Designing an antibody Fv against a bacterial carrier domain

The site on this bacterial carrier domain-containing protein poses a mixed chemical problem. Nonpolar side chains lie among polar residues and exposed backbone groups, so a binder must cover greasy surface while replacing the hydrogen bonds that buried polar atoms would otherwise make with water.

Target sequence: MTQEEINQRLSQLFKTVFKQPDLEIAPEMTASDVEGWDSITHLDLITAVEGEFNIEINGFDVMGLQNVGDLEKLVARKLEE

Starting Fv: VH: QVQLVQSGAEVKKPGSSVKVSCKASGGFSATDLFSWVRQAPGQGLEWMGWILIFTGETNYAQKFQGRVIITADESSNTAYMELNSLKSEDTAVYYCAKATLKFDPDTLRFEIDGLDIWGQGTMVTVSS VL: DIVLTQTPLSLPVSLGDQASISCRSSQSVLDINGNSFLHWYLQKPGQSPKLLIYKASNRASGVPDRFSGSGSGTDFTLKISRVEAEDLGVYFCSQSVFRGPLTFGAGTKLELK

Modelled complex:
């Protein structure tokens, strides 16, 4: 799966989870940039990402994240395993 | 000021089960993580498992997988640990302890700052 | 699973001594922001464990400043600058990686010579 495909699917997933069809994601984006992104919806997002890409996200994976760009890289890495 | 109050001491026969309760006086938060830790006489702390209140997700130590069930009842603000097929080596003090998952919206991270609230412990004695 | 190895397992001291306890983690618990998710607990005789130090170096509320934690990644140290009678007991290190097991070191018993 190409990085563009990962980005497109992740972008659609963000729109669905946060119920914001006009939401655009960017690599530096964090939860502070998205209305409704809190601890509960972040757990929902993590679960949705696991289901969308059929991957497992563990505690060490979460420890390495700072922004949406890192989440995208994590998805790419998990798909290559 | 949250307090964790556990059920009283129990004496059990081998092969039976025990269910220890842990009531949170300040109630549950969705991001609370409740952990069960036991201590055999004269021994160290042994983690058994945790439950994340929001999702009901559990994680069990490999040693207890298949024998331990950790649950929570939000209506009573009580977490439970059930240990089945008891053996004499399960004689221990059983603690519940709580951590809060802290979410940092600027880094997308959950943090656990350790188990900051502990129950008083429940002695479970398994003897024939 | 992350294995935490404490040394020493027993530490005899005289009151007023400096004490130093080591904890080594089999895997790094360091995040990208420089936080290490390693914590220290003290269990006094007949009591529940109590959180002493969190994230390697932060004292929990009410903990005297004679306790200090240091280290990063895999190697951690708890120091007591001047041991008092109330400091006697068993010290445990622990780690708290999200969605993983919470694990404890075997403990270090701080006791009088």
């Amino acid at each position: 799966m190409t990085q563009e495909e990962i980005n497109q699917r992740l972008s659609q997933l963000f729109k669905t989870v946060f119920k914001q069809p006009d939401l655009e994601i960017a690599p530096e984006m964090t939860a502070s940039d998205v209305e409704g992104w809190d601890s509960i919806t972040h757990l929902d997002l993590i679960t949705a990402v696991e289901g969308e890409f059929n991957i497992e996200i563990n505690g060490f994976d979460v420890m390495g994240l700072q922004n949406v760009g890192d989440l995208e890289k994590l998805v790419a890495r998990k798909l290559e395993e | 000021q949250v307090q964790l109050v556990q059920s009283g001491a129990e004496v059990k026969k081998p092969g039976s089960s025990v269910k220890v309760s842990c009531k949170a006086s300040g109630g549950f938060s969705a991001t609370d993580l409740f952990s069960w830790v036991r201590q055999a006489p004269g021994q160290g702390l042994e983690w058994m498992g945790w439950i994340l209140i929001f999702t009901g997700e559990t994680n069990y130590a490999q040693k207890f997988q298949g024998r331990v069930i950790i649950t929570a009842d939000e209506s009573s603000n009580t977490a439970y640990m059930e240990l089945n097929s008891l053996k004499s080596e399960d004689t221990a003090v059983y603690y519940c302890a709580k951590a809060t998952l802290k979410f940092d919206p600027d880094t997308l991270r959950f943090e656990i700052d350790g188990l900051d609230i502990w129950g008083q412990g429940t002695m479970v004695t398994v003897s024939s | 699973d992350i294995v935490l190895t404490q040394t020493p397992l027993s530490l005899p001291v005289s009151l007023g001594d400096q004490a130093s306890i080591s904890c080594r983690s089999s895997q790094s618990v360091l995040d990208i922001n420089g936080n290490s998710f390693l914590h220290w607990y003290l269990q006094k005789p007949g009591q529940s464990p109590k959180l002493l130090i969190y994230k390697a170096s932060n004292r929990a509320s009410g903990v005297p400043d004679r306790f200090s934690g240091s280290g990063s990644g895999t190697d951690f140290t708890l120091k007591i600058s001047r041991v008092e009678a109330e400091d006697l007991g068993v010290y445990f290190c622990s780690q708290s990686v999200f969605r993983g097991p919470l694990t404890f070191g075997a403990g270090t018993k701080l006791e009088l010579k």

Residues are numbered sequentially along each chain, not by an antibody convention. All structures and effects on binding are computed, so they are presumably sensible estimates rather than measurements. Each variant is compared with the reference, the best design so far.

1. Light-chain Ser28→Asp leaves the modelled interaction about the same. Both side chains only graze target Phe60 from CDR-L1, so the added charge seems to have little to act on. The starting design remains the reference.

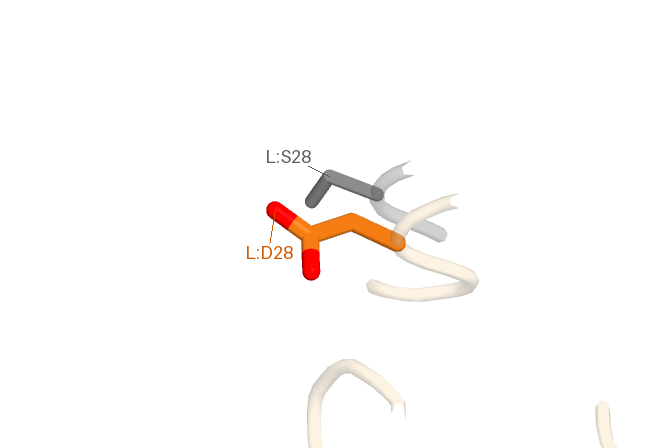
Light-chain Ser28→Asp, with the old side chain gray and the new one orange; target residues, blue in close-ups, are too distant to appear here. Each close-up shows one of several predicted models, with close polar atoms joined by dashes; a bond that most other predictions lack is treated as absent in the text.

2. Light-chain Ile32→Lys is computed to be roughly neutral. In CDR-L1, isoleucine rests against target Gln66, whereas lysine hardly reaches it, which suggests that this contact contributes little. The mutation is not kept.

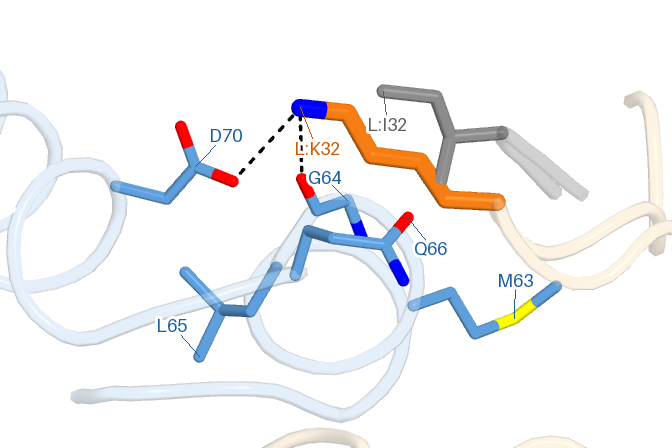
Light-chain Ile32→Lys near target Met63, Leu65 and Gln66.

3. Heavy-chain Thr55→Phe is computed to be favorable. Threonine has no steady partner at this CDR-H2 position, but phenylalanine lies against target Leu43, Asn58, Gly59 and Val62, probably burying nonpolar surface that was out of reach. Nearby, heavy-chain Glu57 gains a hydrogen bond to the target Gly59 backbone. This variant becomes the reference.

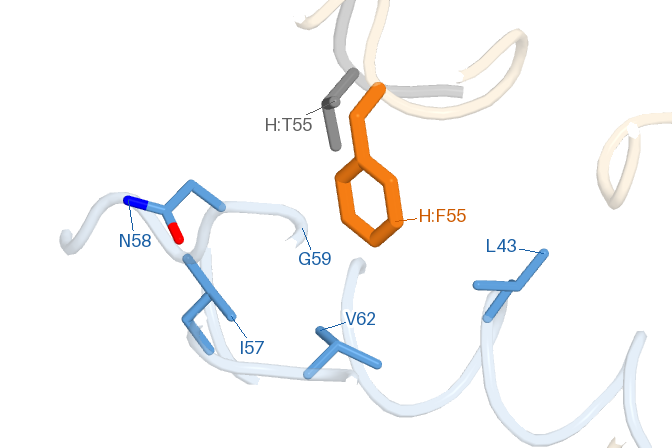
Heavy-chain Thr55→Phe with target Leu43, Asn58, Gly59 and Val62, the old binder laid onto the new pose.

4. Heavy-chain Asp106→Lys makes binding about equally likely, by the model. Either residue merely brushes target Thr30 and Ser32 from CDR-H3. Tolerance of a charge reversal argues against an important electrostatic role, and Asp106 stays.

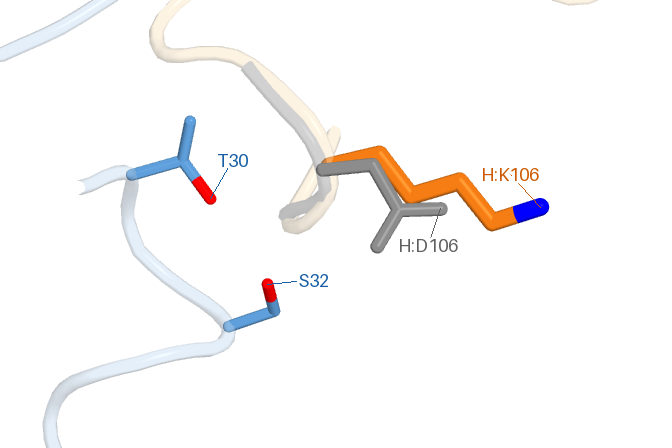
Heavy-chain Asp106→Lys beside target Thr30 and Ser32.

5. With heavy-chain Phe103→Leu, the modelled interaction gets stronger. This CDR-H3 residue gives up target Ala31 and Trp37, retains Asp38, Ser39 and His42, and adds a hydrogen bond from its backbone to Ser39. Heavy-chain Thr107 and Arg109 also form backbone-to-backbone hydrogen bonds with target Gln66 and Leu65, respectively. The smaller side chain may let the loop settle more closely, and it is carried forward.

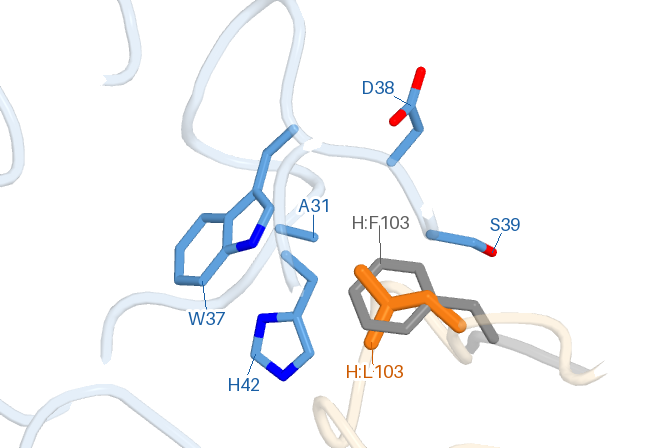
Heavy-chain Phe103→Leu among target Ala31, Trp37, Asp38, Ser39 and His42.

6. Light-chain Arg99→Asn has little effect on predicted binding. In the reference, this CDR-L3 arginine leans on target Phe60 and Met63, while the shorter asparagine holds no steady contact. That packing may be dispensable, or offset by a new hydrogen bond from the heavy-chain Leu101 backbone to target Ser39. The reference stands.

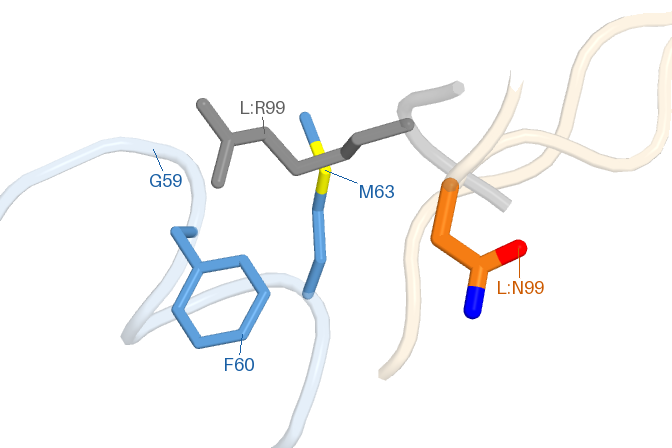
Light-chain Arg99→Asn near target Gly59, Phe60 and Met63.

7. Heavy-chain Phe55→Thr is computed to be strongly unfavorable. Threonine still touches target Asn58 but loses Leu43, Gly59 and Val62, and contacts shift in CDR-H3 as well. This reversal supports the idea that the ring's coverage of the nonpolar patch matters, and Phe55 is retained.

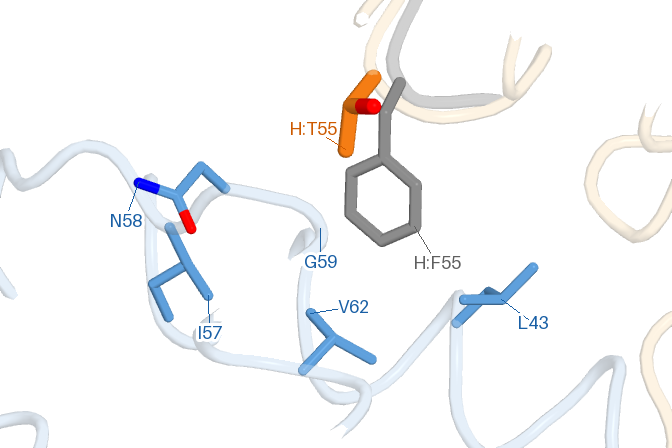
Heavy-chain Phe55→Thr with target Leu43, Asn58, Gly59 and Val62.

8. Light-chain Arg99→Thr leaves the modelled interaction essentially unchanged and is not adopted. Like asparagine, threonine gives up the packing against target Phe60 and Met63, so arginine again appears unnecessary here.

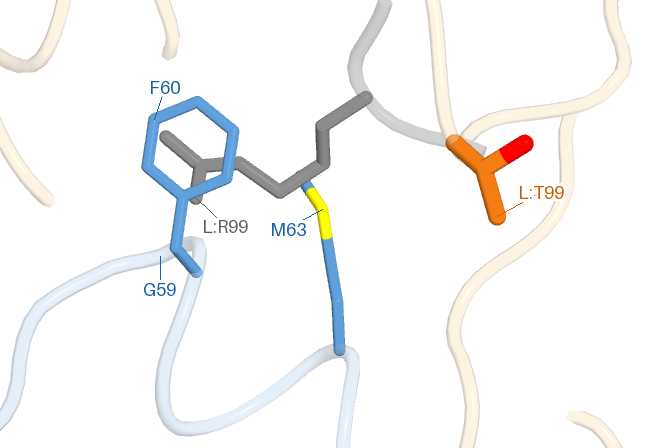
Light-chain Arg99→Thr near target Gly59, Phe60 and Met63.

9. Heavy-chain Asp106→Ser is computed to be about neutral. Serine, like aspartate, only skims target Thr30 and Ser32. Neighboring heavy-chain Thr107 switches its backbone hydrogen bond from target Gln66 to Ala31, apparently at no net cost. The reference is unchanged.

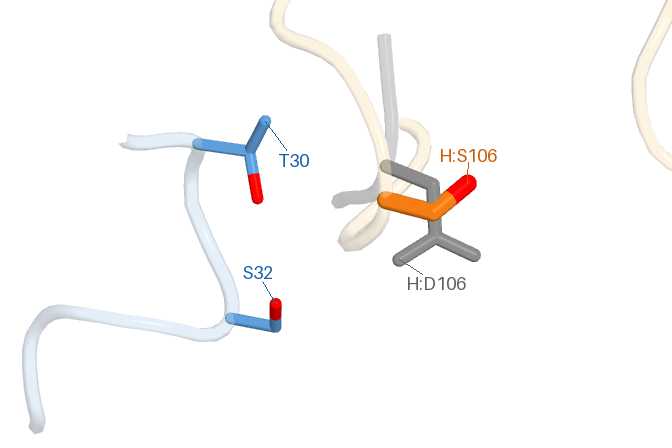
Heavy-chain Asp106→Ser beside target Thr30 and Ser32.

10. Heavy-chain Leu108→Tyr makes the Fv far less likely to bind, by the model. This CDR-H3 leucine nestles among target Thr30, Ala31, Trp37, Leu65, Gln66 and Asn67. A long, rigid phenol may not fit that pocket, but the variant cannot be placed reliably, so no contacts confirm the explanation. Leucine stays.

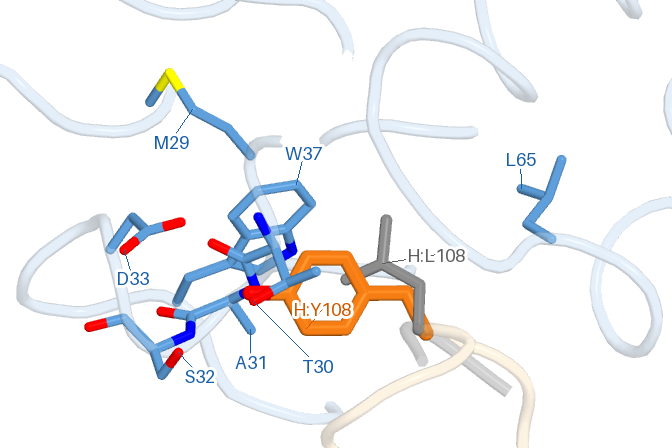
Heavy-chain Leu108→Tyr with target Thr30, Ala31, Trp37 and Leu65, the variant laid onto the earlier design's pose.

11. With heavy-chain Leu101→Ile + heavy-chain Leu103→Asn + light-chain Phe98→Leu, the modelled interaction gets much weaker. Heavy-chain position 101 remains marginal, and light-chain Leu98 gains packing against target Met63. Heavy-chain Asn103 still meets target Asp38 and His42 and hydrogen-bonds to the Ser39 backbone, but heavy-chain Pro105 loses its hold on target Ala31. Burying a polar amide in place of leucine could be costly, although no single mutation can be blamed. None is kept.

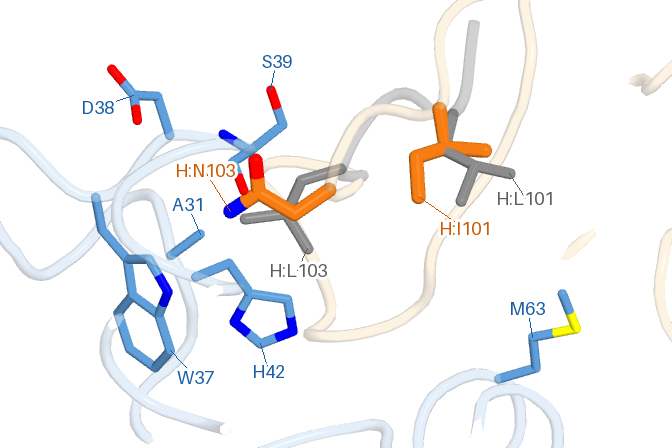
Heavy-chain Leu101→Ile + Leu103→Asn with target Asp38, Ser39, His42 and Met63.

12. Heavy-chain Phe54→Ile is computed to be very unfavorable. Both side chains contact target Leu43 from CDR-H2, but adjacent heavy-chain Phe55 loses its own contact with that leucine. The two rings may work as a pair, which a β-branched side chain cannot support. Phe54 remains.

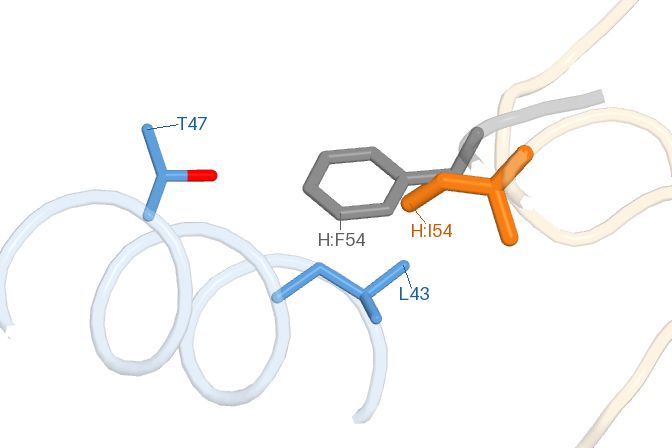
Heavy-chain Phe54→Ile beside target Leu43 and Thr47.

13. Heavy-chain Glu57→Lys makes binding less likely, by the model. This CDR-H2 position trades its hydrogen bond to the target Gly59 backbone for a salt bridge with target Glu50 and a hydrogen bond to the target Ile57 backbone. Meanwhile, heavy-chain Phe54 loses target Leu43, and heavy-chain Phe55 loses target Asn58. The new ion pair seems not to repay the disturbed packing, and glutamate is retained.

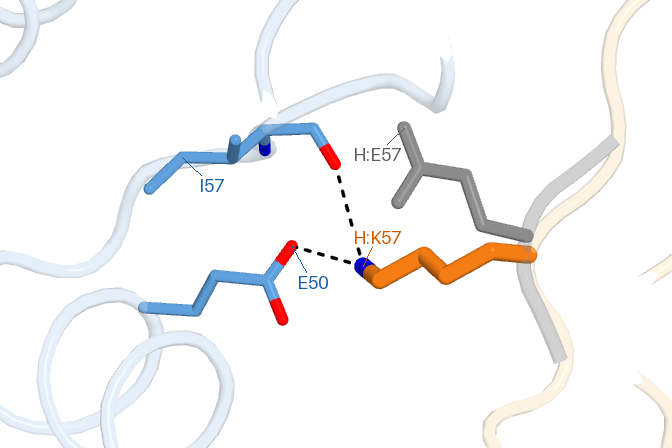
Heavy-chain Glu57→Lys with target Glu50 and Ile57, the old binder laid onto the new pose.

14. Heavy-chain Phe55→Ile greatly weakens the modelled interaction. Isoleucine maintains none of the ring's contacts with target Leu43, Asn58, Gly59 and Val62, and heavy-chain Glu57 loses its hydrogen bond too. Hydrophobicity alone appears insufficient without the ring's reach and flat face. The reference holds.

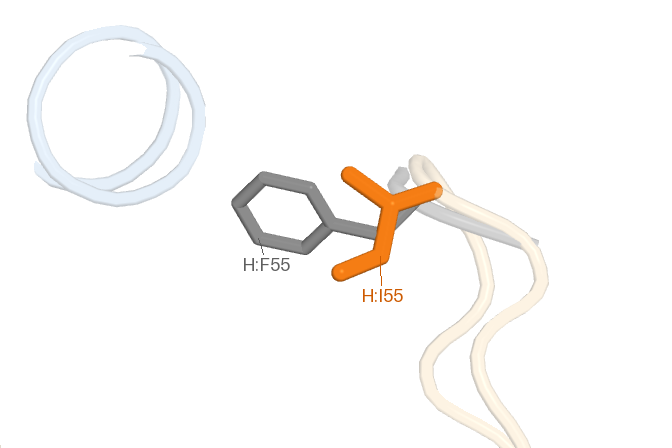
Heavy-chain Phe55→Ile, the old binder laid onto the new pose, with no target residue near enough to draw.

15. Heavy-chain Glu57→Asp is computed to make little difference. The shorter acid preserves the hydrogen bond to the target Gly59 backbone, and also bonds to the backbone of target Phe60 and lies against that residue. A carboxylate accepts hydrogen bonds from backbone amides, which may explain why either acid serves better than lysine. Glu57 stays.

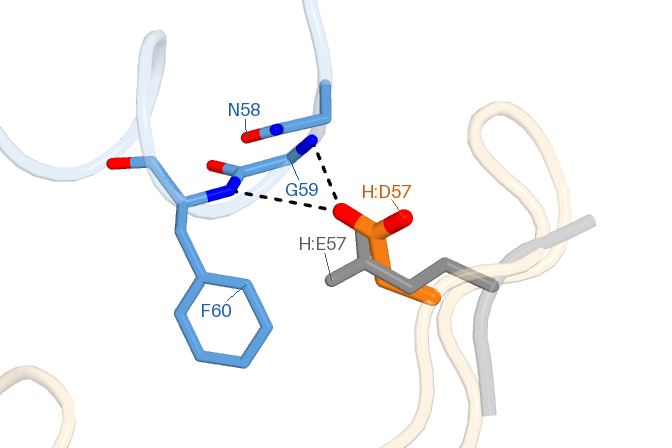
Heavy-chain Glu57→Asp beside target Asn58, Gly59 and Phe60.

16. Heavy-chain Leu108→Ile + heavy-chain Phe110→Leu + light-chain Arg99→Phe makes the Fv more likely to bind, by the model. Heavy-chain Ile108 stays against target Thr30, Trp37, Leu65 and Asn67, while its backbone gains hydrogen bonds to target His42 and the Gln66 backbone. Heavy-chain Leu110 keeps target Ser39 and His42 but releases Leu43 and Val62, and light-chain Phe99 keeps target Met63 but not Phe60. Other CDR-H3 backbone bonds are exchanged, suggesting that the loop reseats, though the gain cannot be assigned to one mutation. All three are carried forward.

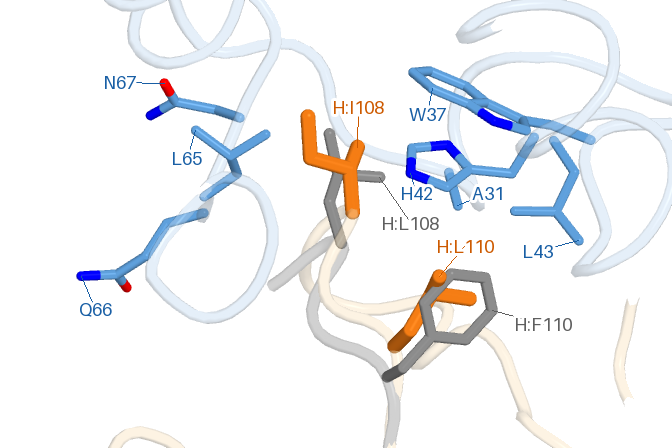
Heavy-chain Leu108→Ile + Phe110→Leu among target Trp37, His42, Leu43, Leu65, Gln66 and Asn67.

The best design overall is variant 16, which carries heavy-chain Thr55→Phe + Phe103→Leu + Leu108→Ile + Phe110→Leu and light-chain Arg99→Phe. It is computed to be far more favorable than the start, and its interface is predicted with confidence.

Final Fv: VH: QVQLVQSGAEVKKPGSSVKVSCKASGGFSATDLFSWVRQAPGQGLEWMGWILIFFGETNYAQKFQGRVIITADESSNTAYMELNSLKSEDTAVYYCAKATLKLDPDTIRLEIDGLDIWGQGTMVTVSS VL: DIVLTQTPLSLPVSLGDQASISCRSSQSVLDINGNSFLHWYLQKPGQSPKLLIYKASNRASGVPDRFSGSGSGTDFTLKISRVEAEDLGVYFCSQSVFFGPLTFGAGTKLELK

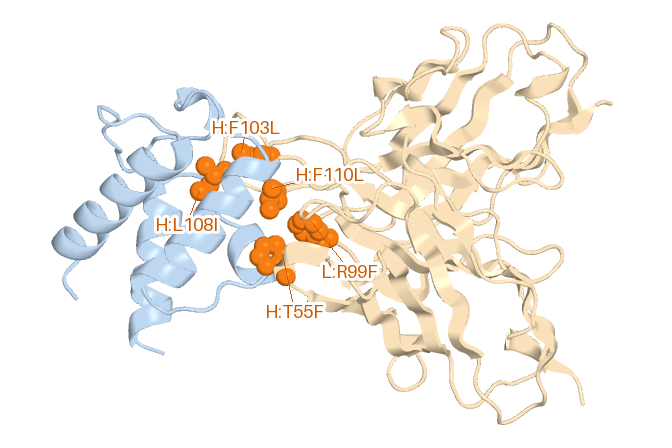
The whole final complex, with the target pale blue, the binder pale orange and the side chains that differ from the start as orange spheres.

The predictions favor an interface carried mainly by two heavy-chain loops. In CDR-H2, they favor phenylalanines at 54 and 55, which together cover target Leu43, Ile46 and Val62, and an acid at 57 facing the target Gly59 backbone. In CDR-H3, they favor medium-sized aliphatic side chains: leucine at 103 against target Asp38, Ser39 and His42, and leucine or isoleucine at 108 beside target Trp37 and Leu65, with the loop's backbone supplying hydrogen bonds. Heavy-chain Ile108 and Leu110 and light-chain Phe99 are supported only as a set.

Changes at heavy-chain 106 and light-chain 28 and 32 offer little predicted gain. On the heavy chain, the predictions argue against isoleucine at 54, isoleucine or threonine at 55, tyrosine at 108, and lysine at 57, even though it forms a salt bridge.